# A helical minibinder against a HEAT repeat protein, swap by swap

The starting design is a 92-residue minibinder that lays its helices across the helical surface of a HEAT repeat domain-containing protein from Chloroflexota. All structures and binding effects described here are inferred by computation, not observed in experiments.

Target sequence: MTDPDPNVVRQLLAELRDFDKEKRRTAVMKLGMIGGEEAVQTLIMVVKNRNEDLIVRGRAALMLGKLGDTRAVGPLIEALDAPGYQTRLYAVQSLGKLGDQRAIGPLLRMFETSHDKFREAARESLRRLGYDPEREKATEATAEVESKSER

Starting binder: DDDDELVDFNIELIVEADEDGDPGAKILIKYLLKSLDGIEKALKAIAKEDSKELKKIKKANDKTTDRKEKKKRAKKFVKKQAKPAEKVLKKQ

The predicted pose of the binder on its target:
Amino acid sequence: MTDPDPNVVRQLLAELRDFDKEKRRTAVMKLGMIGGEEAVQTLIMVVKNRNEDLIVRGRAALMLGKLGDTRAVGPLIEALDAPGYQTRLYAVQSLGKLGDQRAIGPLLRMFETSHDKFREAARESLRRLGYDPEREKATEATAEVESKSER
Amino acid sequence: DDDDELVDFNIELIVEADEDGDPGAKILIKYLLKSLDGIEKALKAIAKEDSKELKKIKKANDKTTDRKEKKKRAKKFVKKQAKPAEKVLKKQ
């Protein structure tokens, strides 16, 4: 796949700075669909921006999973605690798609502390990472009992 | 707000289908990138036209964790939408 047209990328970067959130919502989707090096770097900045529109942040989280660059892993782990239900849910999903083992701990914590769609999303993403939280939890509990000394 | 949620779910389906290089996803993405009314407006129009189908897929996906089944539904829906999008692209 050829690199995207630099003029198109420059225009989308400008639209991501527009005061109109609808223009930013459109630009984030287009940039994620076009892809490329600047898309990854820019979408990482968008997902980290605590002042950004929640839909824009969520779409950035989703698109980073699509783009497949593991530089997004740290930012997406931080986004697990971000405001916005969709931002958090897409961060969970994208971490599973990126396939980086760094996400296992954070996703396991979400699996253990959630009771809804987040728990199921964390389970699926953990499984994509090669980690079965039900089996690993059972194995860990067995090891703890065997090694645990009384008081 | 409801329309925004369906728009985002449609994007999820497109991204899911595109993960495997689905031809329909590539066509639909190309159409959306060239839309005269912008990608957001185009996705909202699709959500209105196919809202019943999108809600049906969302309900089915909520009942299963089988990623293969979810991907199959995404590809089917995206393929359905790619056909008219391809016709519009050829006229331009």

The binder's first helix runs past the target's Arg59, Lys66 and Tyr90. Its second and third helices cover a largely hydrophobic patch around target Met29, Met33 and Ile34, while the fourth and fifth meet a charged stretch from target Lys117 to Arg128. Each trial makes one swap in the current lead, the best design so far, and is judged against it.

## The first helix and the charged flank

In trial 1, the variant with isoleucine in place of Val15 roughly keeps its predicted affinity. Both side chains rest against the target's Leu62, Met63 and Lys66, so the extra carbon finds no new partner. The starting design remains the current lead.

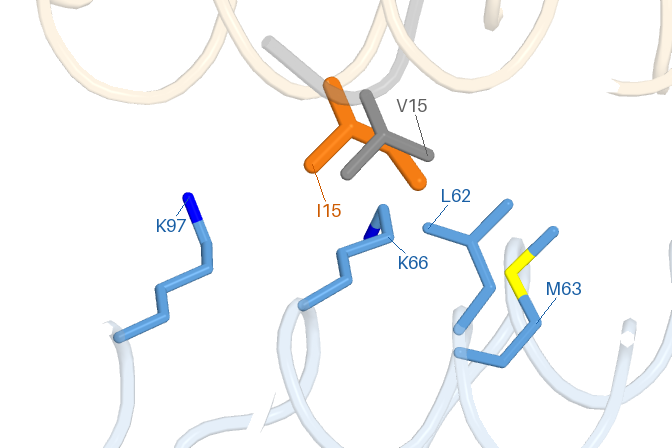
Isoleucine (orange) in place of binder Val15 (gray), with target Leu62, Met63, Lys66 and Lys97 in blue. These views use one predicted model apiece and draw its polar contacts as dashes; only those that persist from model to model count as bonds in the text.

Trial 2 modifies the binder with valine in place of Asp8, and its predicted affinity falls sharply. The aspartate forms a salt bridge with target Arg59 and a backbone hydrogen bond with target Tyr90. The valine variant cannot be placed reliably on the target, plausibly because that charge pair helps anchor the helix. The swap is dropped.

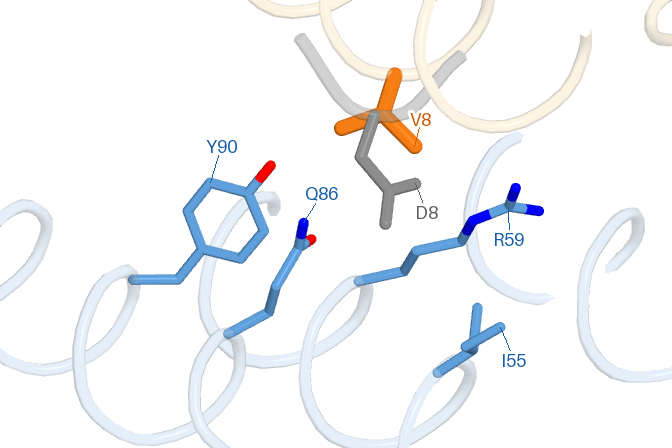
Valine in place of binder Asp8, with target Ile55, Arg59, Gln86 and Tyr90.

The computed call for trial 3, aspartate in place of Arg67 on the fifth helix, is essentially no change. The arginine lies against target Glu124 and Arg128, sharing the latter's charge. Aspartate pairs with Arg128 but sits near the negative Glu124, and binder Glu19 loses its own bridge to Arg128. These effects may cancel, and Arg67 stays.

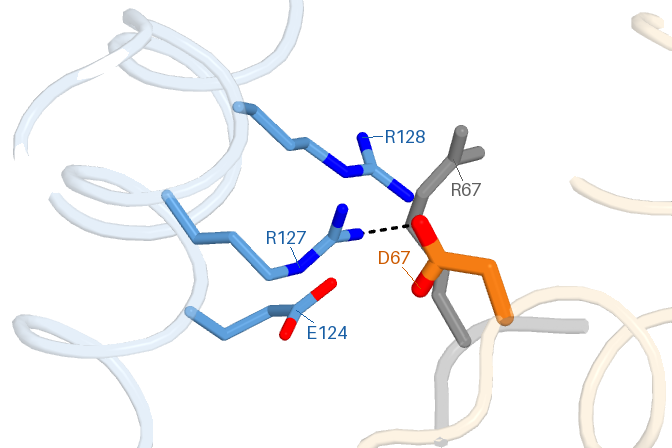
Aspartate in place of binder Arg67, with target Glu124, Arg127 and Arg128.

After trial 4 puts glutamine in place of Glu19, the binder is expected to bind much as before. The salt bridge to target Arg128 gives way to glancing contact with target Gly65 and Lys66, suggesting that this bridge adds little. The current lead is unchanged.

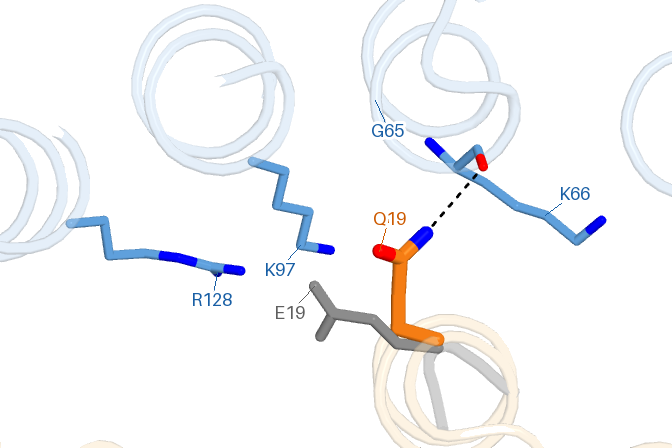
Glutamine in place of binder Glu19, with target Gly65, Lys66, Lys97 and Arg128.

In trial 5, the variant with phenylalanine in place of Glu12 gains predicted affinity. The glutamate leans on target Tyr90, whereas the ring also reaches target Leu62 and Gln93. An aromatic group probably covers this surface better, without the cost of stripping water from a charge. Phe12 joins the current lead.

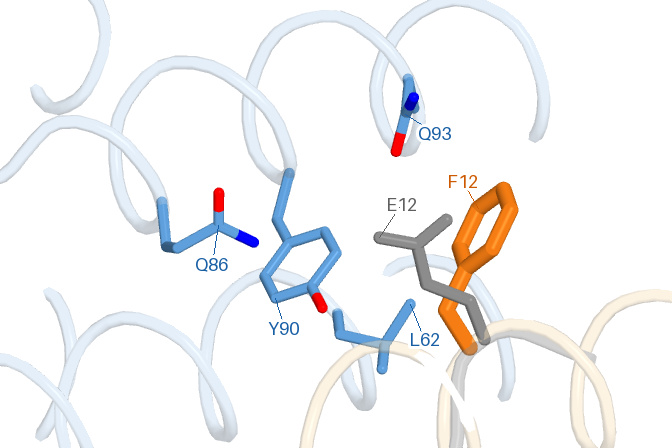
Phenylalanine in place of binder Glu12, with target Leu62, Gln86, Tyr90 and Gln93.

Trial 6 puts glutamate in place of Asp8, and the modelled affinity rises. The longer acid keeps the links to target Arg59 and Tyr90 and now also nestles against the arginine, which may explain the gain. Elsewhere, binder Ser35 gains a backbone hydrogen bond to target Lys30, while binder Asp4 loses its bridge to target Arg25 and Phe12 leaves target Leu62. Glu8 is carried forward.

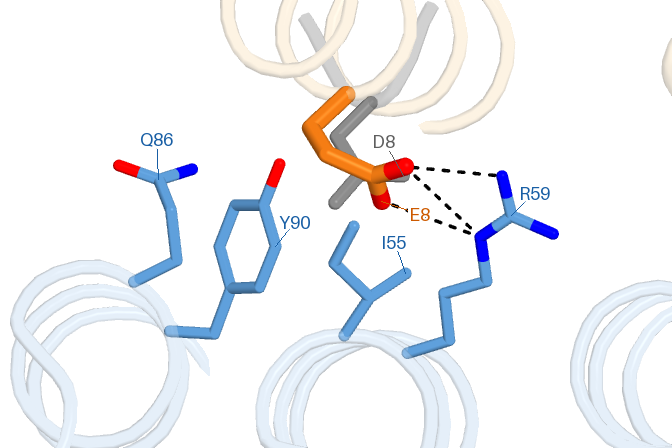
Glutamate in place of binder Asp8, with target Ile55, Arg59, Gln86 and Tyr90.

The prediction for trial 7, glutamate in place of Ile11, is a large loss. Isoleucine fits against target Met29 and Arg59, and with glutamate no dependable bound arrangement emerges. Despite the nearby arginine, this spot seems to need a nonpolar side chain. Ile11 stays.

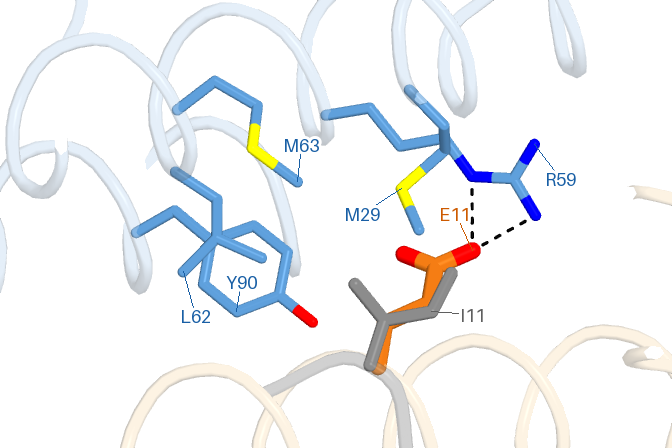
Glutamate in place of binder Ile11, with target Met29, Arg59, Leu62, Met63 and Tyr90.

## Around the methionine patch and Arg59

After trial 8 puts aspartate in place of Glu40 on the third helix, the binder is predicted to bind tighter. Either acid bridges to target Arg59 and sits near the like-charged target Glu22, so the direct contacts don't explain the gain.

The shorter side chain may instead let its neighbours settle. Binder Ile39 gains a backbone hydrogen bond to target Thr26 and contact with target Met33, and binder Glu8 adds a hydrogen bond to target Tyr90. In exchange, the binder's Lys44 and Ile11 part from the target's Glu22 and Arg59, respectively. Asp40 enters the current lead.

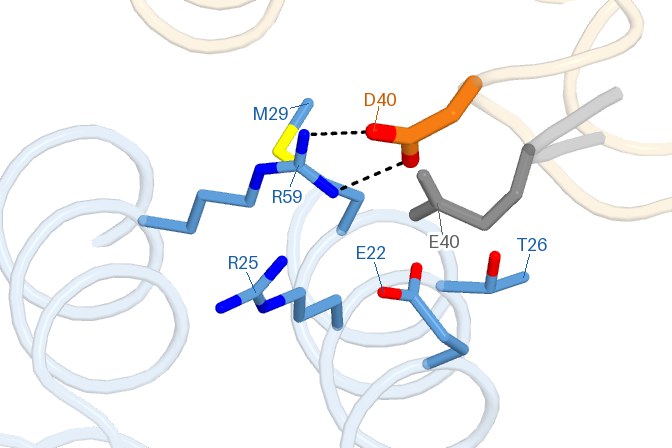
Aspartate in place of binder Glu40, with target Glu22, Arg25, Thr26, Met29 and Arg59.

In trial 9, the variant with tyrosine in place of Ile39 loses predicted affinity. Tyrosine still touches target Thr26, Met29 and Lys30 but gives up Met33 and the backbone bond to Thr26. Binder Phe12, Leu32 and Leu33 also lose packing, so despite some new contacts elsewhere, the bulky ring appears to unsettle the fit. Ile39 is retained.

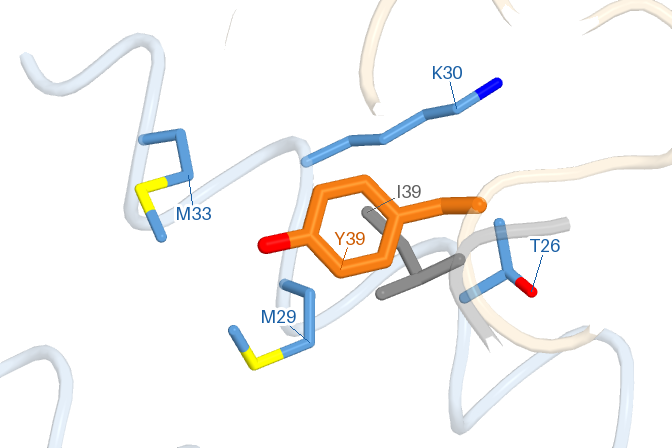
Tyrosine in place of binder Ile39, with target Thr26, Met29, Lys30 and Met33.

Trial 10 alters the second helix with glutamate in place of Leu33, and the computed affinity falls. Leucine spans the target's Lys30, Met33 and Ile34, while glutamate holds only the methionine. A charged group is probably a poor cover for this greasy patch, and the swap is set aside.

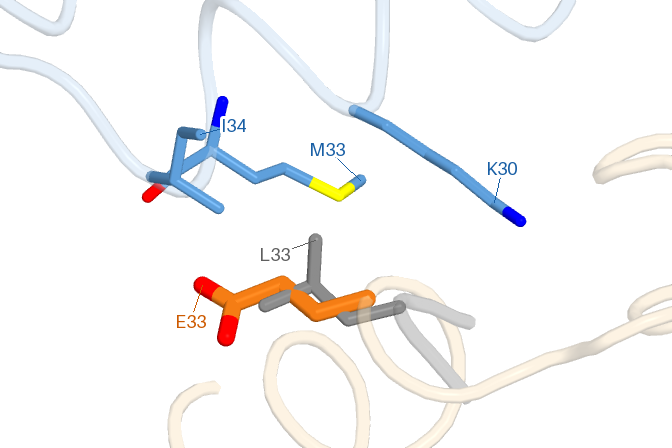
Glutamate in place of binder Leu33, with target Lys30, Met33 and Ile34.

## The acids facing Lys66 and Arg59

The computed call for trial 11, methionine in place of Asp18, is a loss. A salt bridge to target Lys66 becomes simple packing, and binder Leu32 and Ile39 slip off target Met33. Touching the lysine seems no substitute for pairing with its charge. Asp18 stays.

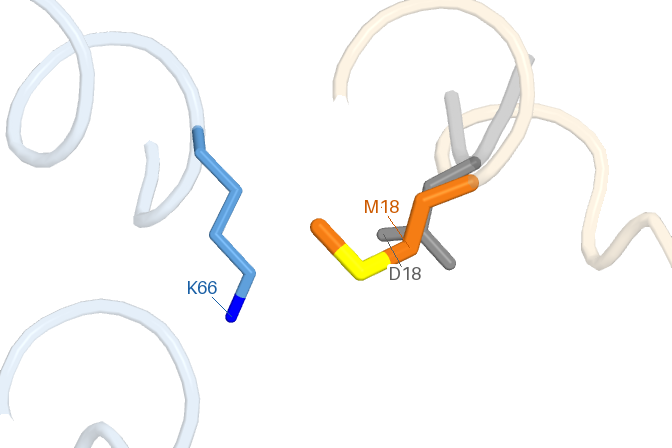
Methionine in place of binder Asp18, with target Lys66.

After trial 12 puts valine in place of Asp40, the binder is expected to bind far more loosely. Valine touches target Thr26 and avoids repelling target Glu22, but forfeits the bridge to target Arg59. That bridge, which both acids make from this position, apparently outweighs the repulsion. The current lead keeps Asp40.

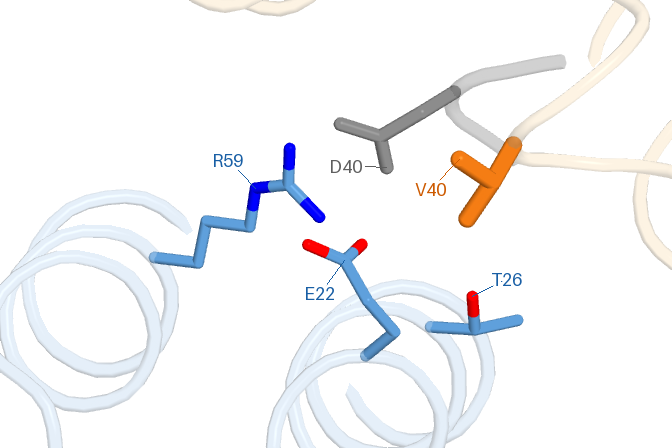
Valine in place of binder Asp40, with target Glu22, Thr26 and Arg59.

## The surfaces at Tyr90, Met33 and Lys117

In trial 13, the variant with tryptophan in place of Phe12 keeps about the same predicted affinity. Both rings lie against target Tyr90 and Gln93, and tryptophan adds a hydrogen bond to the glutamine. The shared aromatic packing seems to be what counts, and Phe12 remains.

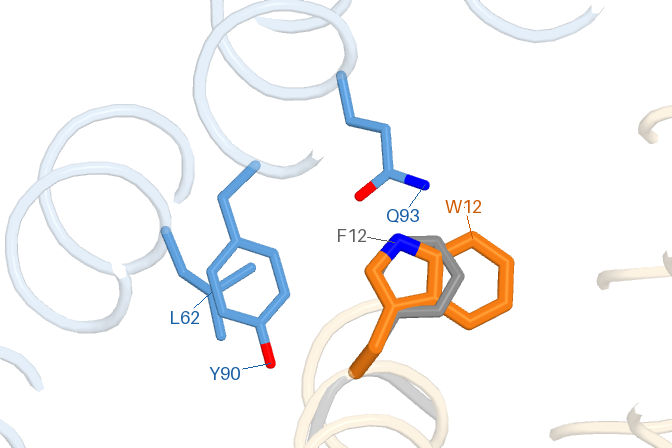
Tryptophan in place of binder Phe12, with target Leu62, Tyr90 and Gln93.

Trial 14 puts phenylalanine in place of Ile29, and the modelled affinity holds roughly steady. The ring keeps contact with target Met33 and reaches target Lys66, but binder Asp18 loses its bridge to that lysine and binder Ile39 leaves the methionine. The trade may be an even one, and Ile29 stays.

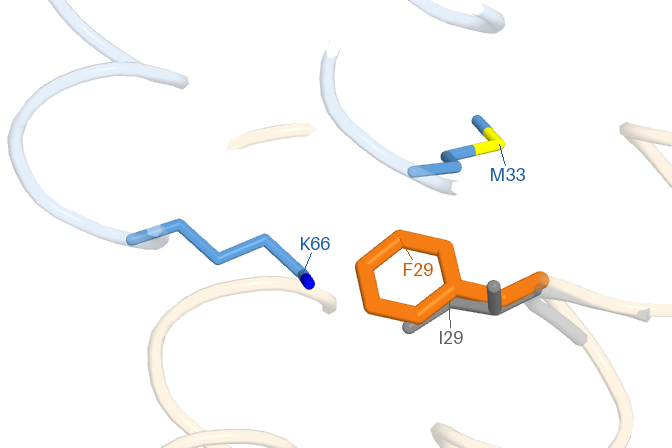
Phenylalanine in place of binder Ile29, with target Met33 and Lys66.

The prediction for trial 15, tyrosine in place of Asp62 on the fourth helix, is little change. A salt bridge with target Lys117 is exchanged for packing against that lysine and target Glu120, apparently of similar worth. The swap is not kept.

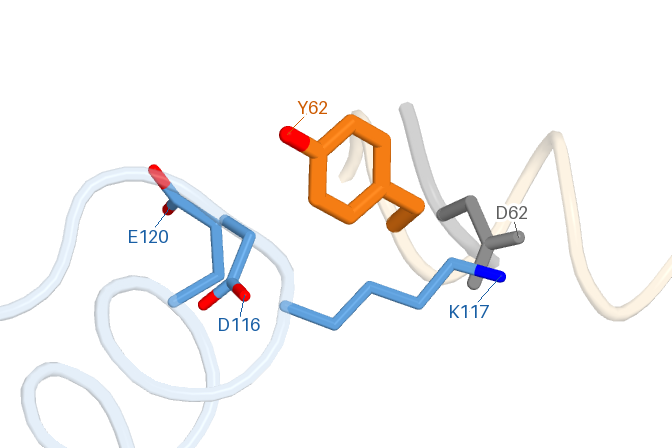
Tyrosine in place of binder Asp62, with target Asp116, Lys117 and Glu120.

## The whole interface

The best design overall has glutamate in place of Asp8, phenylalanine in place of Glu12 and aspartate in place of Glu40. It is predicted to bind far better than the start, and its interface is modelled with confidence.

Final binder: DDDDELVEFNIFLIVEADEDGDPGAKILIKYLLKSLDGIDKALKAIAKEDSKELKKIKKANDKTTDRKEKKKRAKKFVKKQAKPAEKVLKKQ

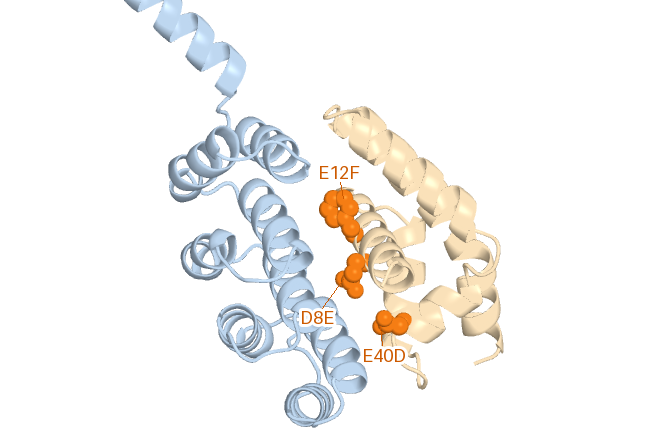
The final complex, with the target pale blue, the binder pale orange and the changed binder side chains Glu8, Phe12 and Asp40 as orange spheres.

Against this target, the predictions favor well-placed acids around a hydrophobic centre. Target Arg59 calls for acids at binder positions 8 and 40, with the longer glutamate preferred at 8 and the shorter aspartate at 40. Aspartate at 18 suits target Lys66, and an aromatic ring at 12 suits target Tyr90 and Gln93. The binder's aliphatic Ile11, Leu33 and Ile39 cover the methionine patch.

Binder positions 15, 19, 29, 62 and 67 tolerate the swaps tried, without clear benefit. The predictions argue against trading the acids at 8, 18 or 40 for nonpolar side chains, putting a negative charge at 11 or 33, or crowding position 39 with a large ring.